Biochemist: The target is a stress responsive alpha/beta barrel protein from Prolixibacter, possibly a single domain of it: MINHTVLFKMKDFDSSSAKKEAIEKLTAALLNLKNEISELKHIEVNQHYTLDAPSFDICLVTHFENIDDLDVYRVHPEHLKVIDLVKELTTERAAVDFNF

The starting binder is a nanobody, numbered sequentially along its chain: QVQLVESGGGSVQAGGSLRLSCAASGQTSSIYIMGWFRQAPGKEREGVAALIVKIGGTYYADSVKGRFTVSLDNAKNTVYLQMNSLKPEDTALYYCAATSSFSAFFIFDSEFSYWGQGTQVTVSA

Predicted complex (target, then binder):
Amino acid sequence: MINHTVLFKMKDFDSSSAKKEAIEKLTAALLNLKNEISELKHIEVNQHYTLDAPSFDICLVTHFENIDDLDVYRVHPEHLKVIDLVKELTTERAAVDFNF
Amino acid sequence: QVQLVESGGGSVQAGGSLRLSCAASGQTSSIYIMGWFRQAPGKEREGVAALIVKIGGTYYADSVKGRFTVSLDNAKNTVYLQMNSLKPEDTALYYCAATSSFSAFFIFDSEFSYWGQGTQVTVSA
Repeated sequence: MINHTVLFKMKDFDSSSAKKEAIEKLTAALLNLKNEISELKHIEVNQHYTLDAPSFDICLVTHFENIDDLDVYRVHPEHLKVIDLVKELTTERAAVDFNF
Repeated sequence: QVQLVESGGGSVQAGGSLRLSCAASGQTSSIYIMGWFRQAPGKEREGVAALIVKIGGTYYADSVKGRFTVSLDNAKNTVYLQMNSLKPEDTALYYCAATSSFSAFFIFDSEFSYWGQGTQVTVSA
């Protein structure tokens, strides 16, 4: 199987309340991908334990049977909608893909 | 290594069309994503359009959806950006970019390893 793990850093927001809302919005959009994309076998979304994280704010973990299914996921219409939200809300991304 | 050469920039009136080309050379078989970024004066560089080379899946920024089309000629290792219904807001320096990273995303320029020098597009009202 393939593990696709992604970290996101949120943009600066005017308040802690605005940042919390943005994290919740992105988290909900990510978790909903499991309902829409059959190739997505597992999803976890966790946030840094404080809103003032010194590095990354969100950790996404996803599982796929193989690399071809990961490619299908990347261009899936529902995933492309999440890309637009990531562009709006985040400033930095890092990722690692590994076999397990 | 990979080298990218853009062409096709220029000046056009609003409503016009331009077609940008980007020829890739070198170790082109390792390329995962090819695409286009742009930078307007005083703005951050933004992703415009990109495709996954293996499967032809495409991404478009909302500001260009329905007006711009990205395509690939695999035989020539050349990516194209057809720009229709151009607006003054499309005025920018356009960069071809590529990456071999399977972990890369369409929109973050920091995840792209190879860059052209850029070609200017100017759209007058």

Where does it sit?

Structural biologist: Across a helical stretch of the target, roughly D71 to K87, and the neighboring strand bearing R93 and D97. The nanobody's CDR2 lies against the helical part, while CDR3 spans both. Every structure and effect here is computed, with nothing measured in a lab. Each mutant is built on and compared with the baseline, the best design so far.

Biochemist: What does F105→M/I107→N do in CDR3?

Structural biologist: The pair is predicted to strengthen binding and becomes the baseline. M105 keeps the phenylalanine's contacts with target I83, V86 and R93, though not H79. N107 still lies against target K87 and adds a hydrogen bond to the I83 backbone, which an isoleucine side chain cannot make. Binder K65 loses its salt bridge to target D84. Neither replacement can be credited separately.

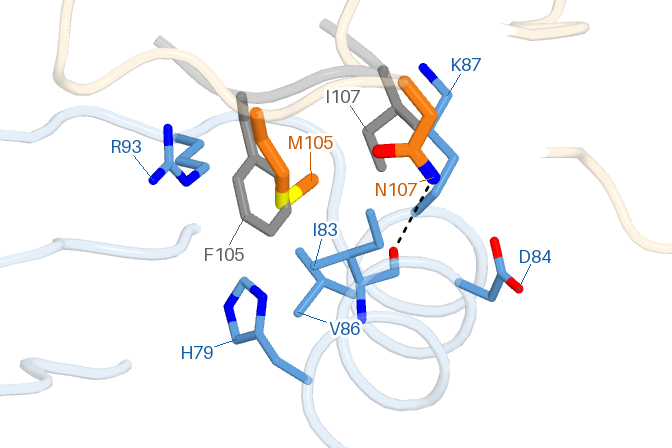
F105→M/I107→N near target I83, V86, K87 and R93, with old side chains gray, new ones orange and target residues blue. Dashes in these pictures mark polar contacts in a single prediction; the text follows the consensus of the predictions, so the two can differ.

Biochemist: And Y59→A, in CDR2?

Structural biologist: The calculation strongly disfavors it. Y59 rests against target L80 and I83 and hydrogen-bonds to D84. Alanine is presumably too short for either job, and the mutant cannot be placed reliably on the target.

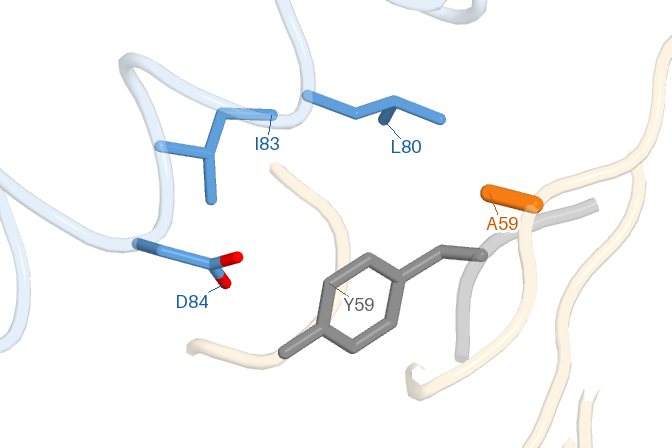
Y59→A beside target L80, I83 and D84.

Biochemist: What about F108→Y in CDR3?

Structural biologist: That is predicted to boost binding, so it joins the baseline. The ring gives up target V86 but stays against K87, E92 and R93, and the residue now hydrogen-bonds to T90 and the backbone of T91 and E92. The added hydroxyl seems to suit this polar edge of the strand.

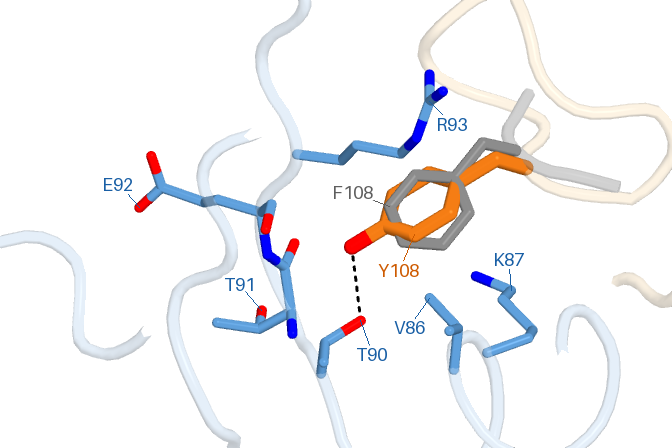
F108→Y among target K87, T90, T91, E92 and R93.

Biochemist: How does S103→Q/Y108→D fare?

Structural biologist: It is predicted to weaken binding. Q103 trades the serine's hydrogen bond to target D97 for one to the A95 backbone. D108 forms a salt bridge with target K87 but loses the tyrosine's ring contacts and hydrogen bonds. The new bonds apparently fail to cover the losses.

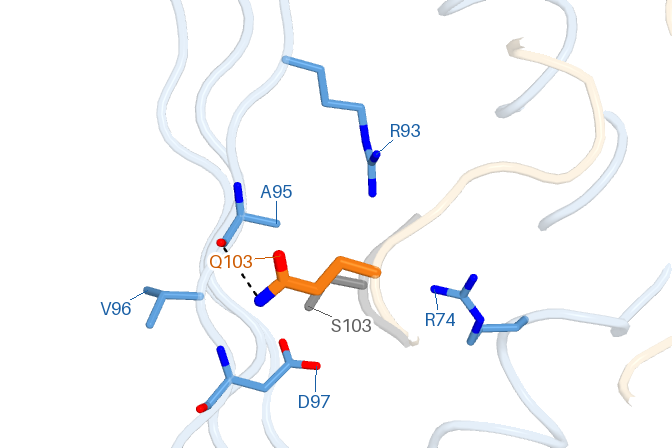
S103→Q near target R93, A95 and D97.

Biochemist: And Y32→I/Y108→F?

Structural biologist: Predicted binding weakens sharply. In CDR1, Y32 hydrogen-bonds to target D71 and R74, whereas isoleucine only grazes R74. F108 gives up the bonds around target T90. We already know the calculation prefers tyrosine at 108, but the size of this drop suggests that losing Y32 costs something too.

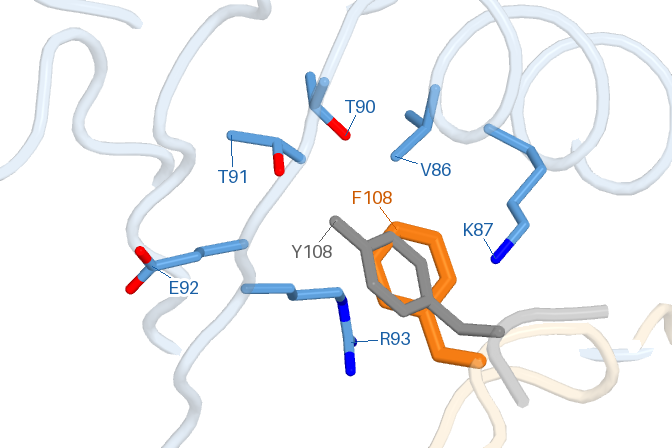
Y108→F near target V86, K87, T90 and R93.

Biochemist: What happens with N107→Y?

Structural biologist: It is heavily disfavored by the calculation, which finds no dependable arrangement for the complex. In the baseline, N107 tucks against target I83 and K87, hydrogen-bonding to D84 and the I83 backbone. A bulky ring probably cannot fit where that compact amide does.

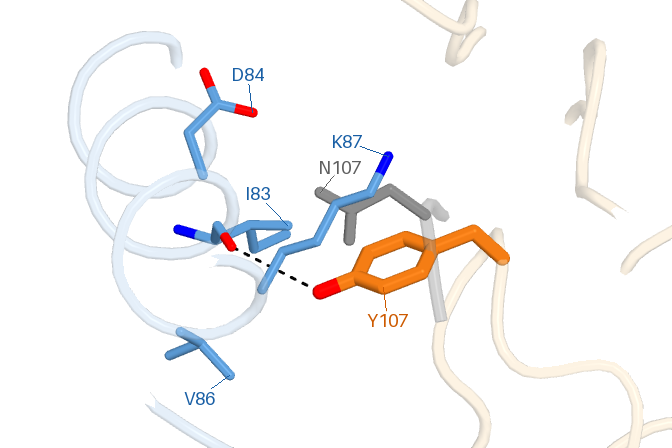
N107→Y beside target I83, D84 and K87.

Biochemist: And D109→G, also in CDR3?

Structural biologist: Predicted binding is essentially unchanged, and the baseline stays. The aspartate's salt bridge to target K87 disappears, and glycine makes no lasting contact. That charge pair seems to contribute little, as is common for salt bridges open to water.

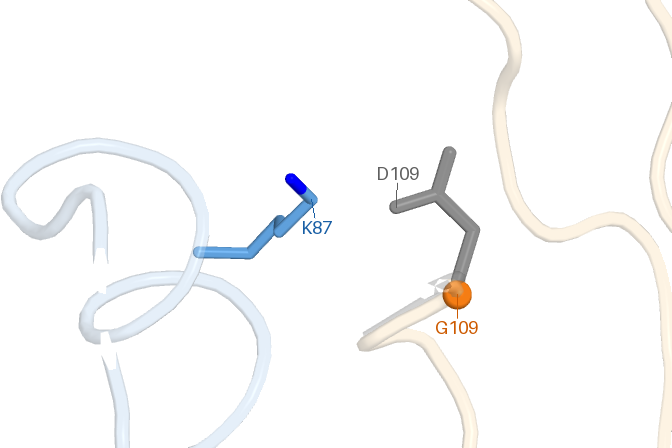
D109→G near target K87.

Biochemist: What does Y59→L do?

Structural biologist: It is predicted to diminish binding greatly, leaving the nanobody's position uncertain. Leucine is hydrophobic, like target L80 and I83, but it lacks the tyrosine's flat ring and cannot hydrogen-bond to D84.

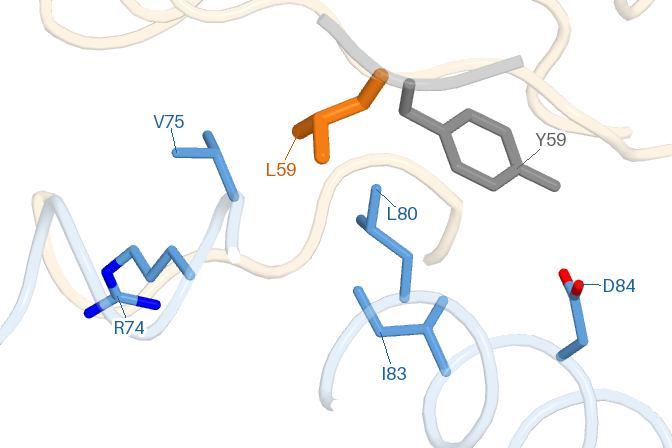
Y59→L near target L80, I83 and D84.

Biochemist: And Y59→F?

Structural biologist: This too is strongly disfavored by the calculation. The ring still meets target L80 and I83, but the bond to D84 is gone, and binder N107 loses its packing against I83. Since only the hydroxyl is removed, that group looks important in its own right.

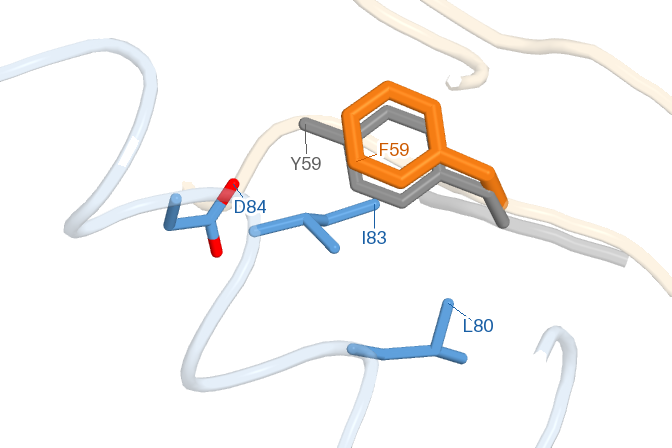
Y59→F against target L80, I83 and D84.

Biochemist: How about F102→R/M105→F in CDR3?

Structural biologist: The combination is predicted to diminish binding. R102 keeps the backbone hydrogen bond to target R74 and gains a salt bridge with D71, while binder K54 loses its bridge to D71 and Y32 its bond to R74. F105 touches the same residues as the methionine. With gains and losses mixed, the contacts don't identify the cause.

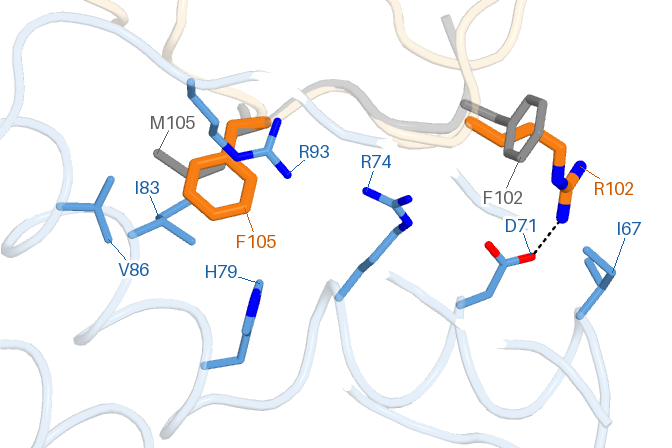
F102→R/M105→F near target D71, R74, I83, V86 and R93.

Biochemist: What about G57→R/A104→E?

Structural biologist: The calculation disfavors it by a wide margin and settles on no convincing complex. G57 in CDR2 just brushes target V75, as A104 in CDR3 does R93. Glutamate might seem a natural partner for that arginine, but either small residue may occupy a spot with no room for a long, charged side chain.

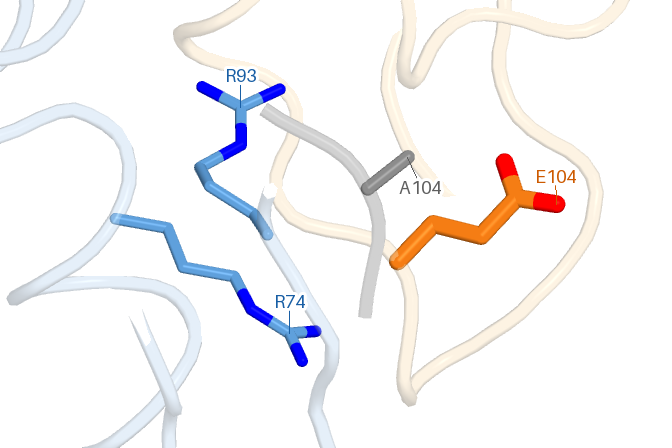
A104→E near target R74 and R93.

Biochemist: And S103→W/Y108→R?

Structural biologist: Binding is predicted to weaken severely, and the docking becomes unreliable. Tryptophan could crowd the strand where S103 bonds to target R93 and D97. Arginine at 108 would replace the tyrosine with a positive charge between target K87 and R93. Either could be responsible.

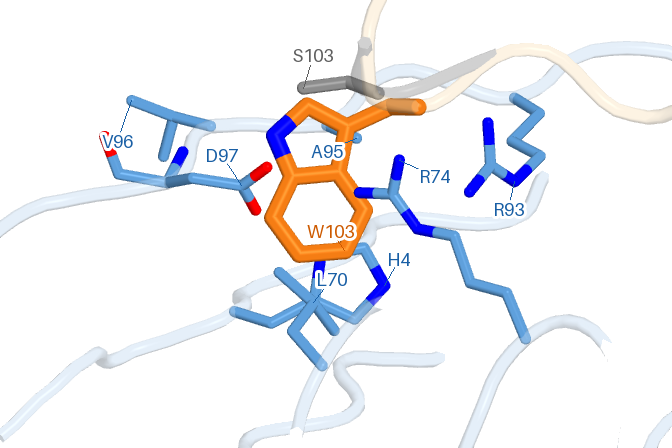
S103→W, laid onto the earlier design's pose, near target R93, A95 and D97.

Biochemist: What does I52→P/F102→R do?

Structural biologist: It is favored by the calculation and becomes the new baseline. In CDR2, proline keeps only a faint version of the isoleucine's contact with target V75. R102 again takes over the salt bridge to target D71, despite sitting near the positive R74, and the same K54 and Y32 bonds are lost. Arginine thus appears in both a favored and a disfavored pair, so its partner matters. Proline may shape the loop helpfully, but the contacts don't show that.

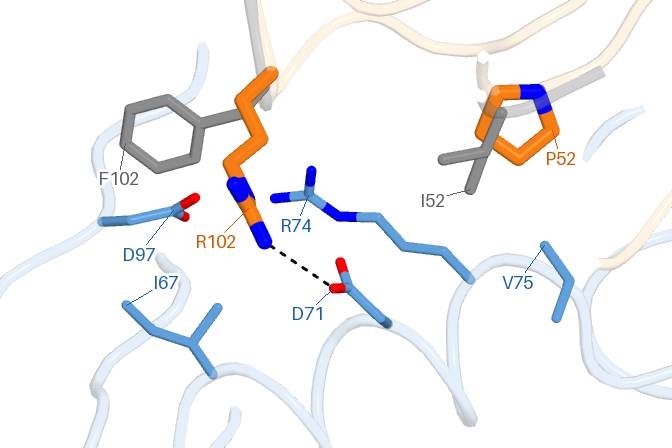
I52→P/F102→R near target D71, R74 and V75.

Biochemist: And S101→N, in CDR3?

Structural biologist: The calculation is indifferent, so serine stays. Neither side chain makes sustained contact with the target, which probably explains the tolerance.

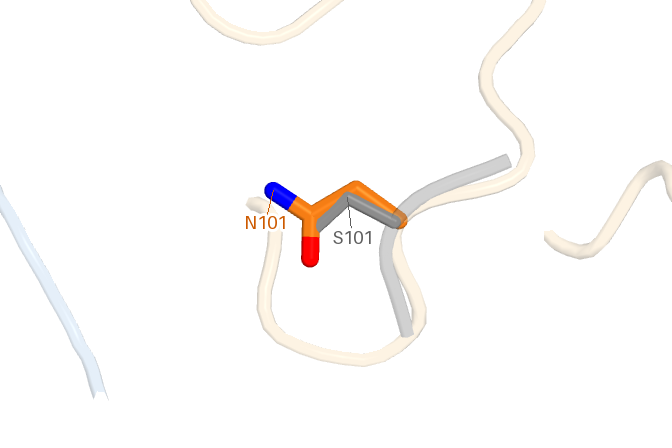
S101→N, with no target residue close enough to draw.

Biochemist: How does Y59→M/N107→L fare?

Structural biologist: It is predicted to diminish binding drastically, with no trustworthy fit to the target. Both original residues hydrogen-bond to target D84 and lie against I83. Their nonpolar replacements might cover I83, but would leave the aspartate without either partner.

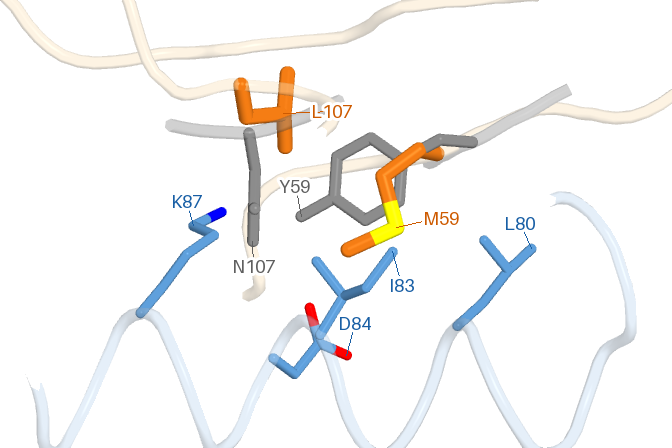
Y59→M/N107→L near target L80, I83, D84 and K87.

Biochemist: And Y59→E/R102→L?

Structural biologist: Again the calculation strongly disfavors the mutant and cannot place it securely. Glutamate would put a negative charge beside target D84, and leucine cannot keep the salt bridge to D71. Given the other results at 59, losing the tyrosine may be explanation enough.

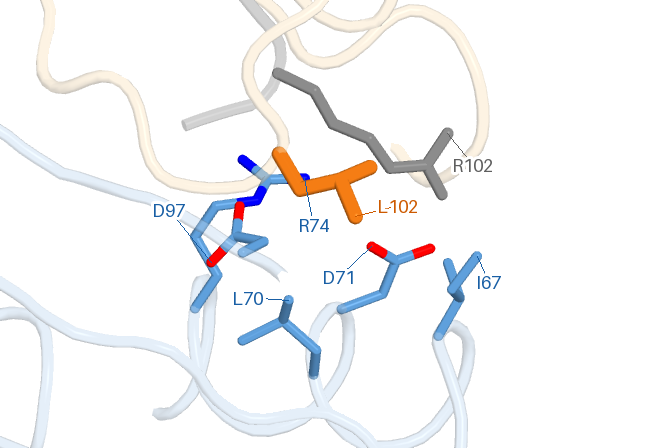
R102→L near target D71 and R74.

Biochemist: What about G56→S/E111→R?

Structural biologist: Together they are predicted to weaken binding. S56 in CDR2, like the glycine, hardly reaches target V75. In CDR3, E111 forms a salt bridge with target R93, whereas arginine only skims R93 and A94. The charge reversal is the likelier cause, though it isn't isolated, and a new bond from binder Y108 to the target's T90 backbone doesn't compensate.

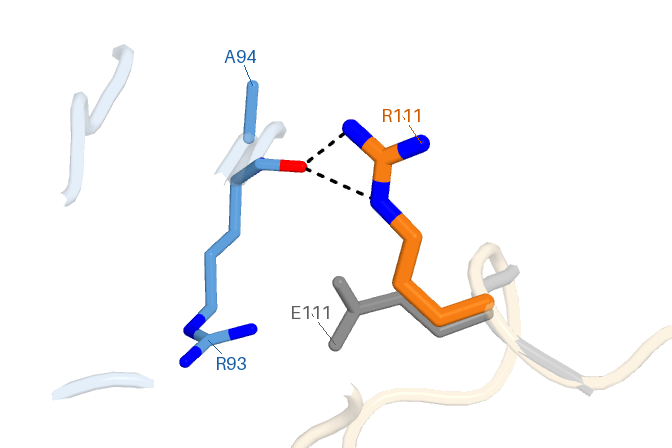
E111→R near target R93 and A94.

Biochemist: And F106→V/D109→Y?

Structural biologist: Predicted binding falls steeply. F106 covers target V75, L80 and I83, but valine makes only glancing contact with the last two, and binder Y59 also slips off I83. Y109 loses the bridge to target K87. Since glycine is tolerated at 109, the missing ring at 106 is the main suspect.

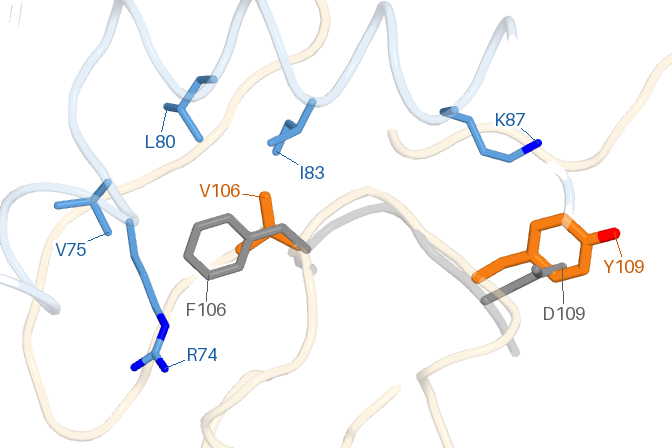
F106→V/D109→Y near target V75, L80, I83 and K87.

Biochemist: Which design comes out best overall?

Structural biologist: The one carrying I52→P/F102→R/F105→M/I107→N/F108→Y. The calculation favors it greatly over the start, although its predicted interface is only moderately confident: QVQLVESGGGSVQAGGSLRLSCAASGQTSSIYIMGWFRQAPGKEREGVAALPVKIGGTYYADSVKGRFTVSLDNAKNTVYLQMNSLKPEDTALYYCAATSSRSAMFNYDSEFSYWGQGTQVTVSA

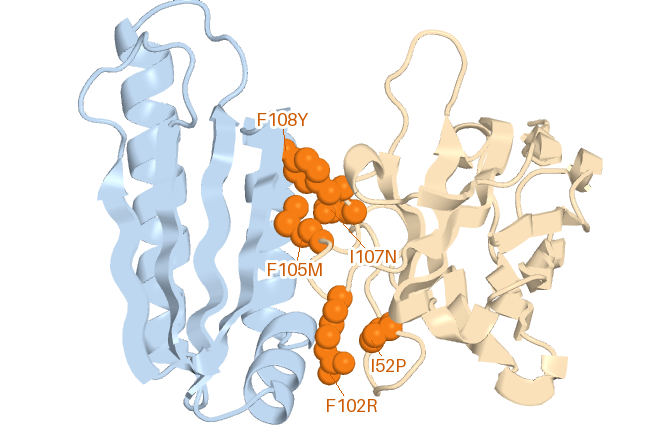
The final complex, with the target pale blue, the binder pale orange and side chains that differ from the start as orange spheres.

Biochemist: So what does this target want from a binder?

Structural biologist: The predictions favor hydrophobic cover for the target's V75, L80, I83 and V86, edged with hydrogen bonds. The clearest preferences are tyrosine at binder position 59, reaching target D84, and tyrosine at 108, reaching T90 and the strand backbone. A compact amide at 107 also suits the surface around D84.

Evidence from paired replacements is less direct, but supports phenylalanine at 106, methionine at 105, a small polar residue at 103 facing target D97, and glutamate at 111 facing R93. Arginine at 102, opposite target D71, is favored when accompanied by proline at 52. Positions 101 and 109 look more forgiving.

The predictions argue against removing either key tyrosine's hydroxyl and against a bulky ring at 107. More tentatively, they discourage shrinking 106, enlarging 57, 103 or 104, and placing positive charge beside the target's K87 and R93.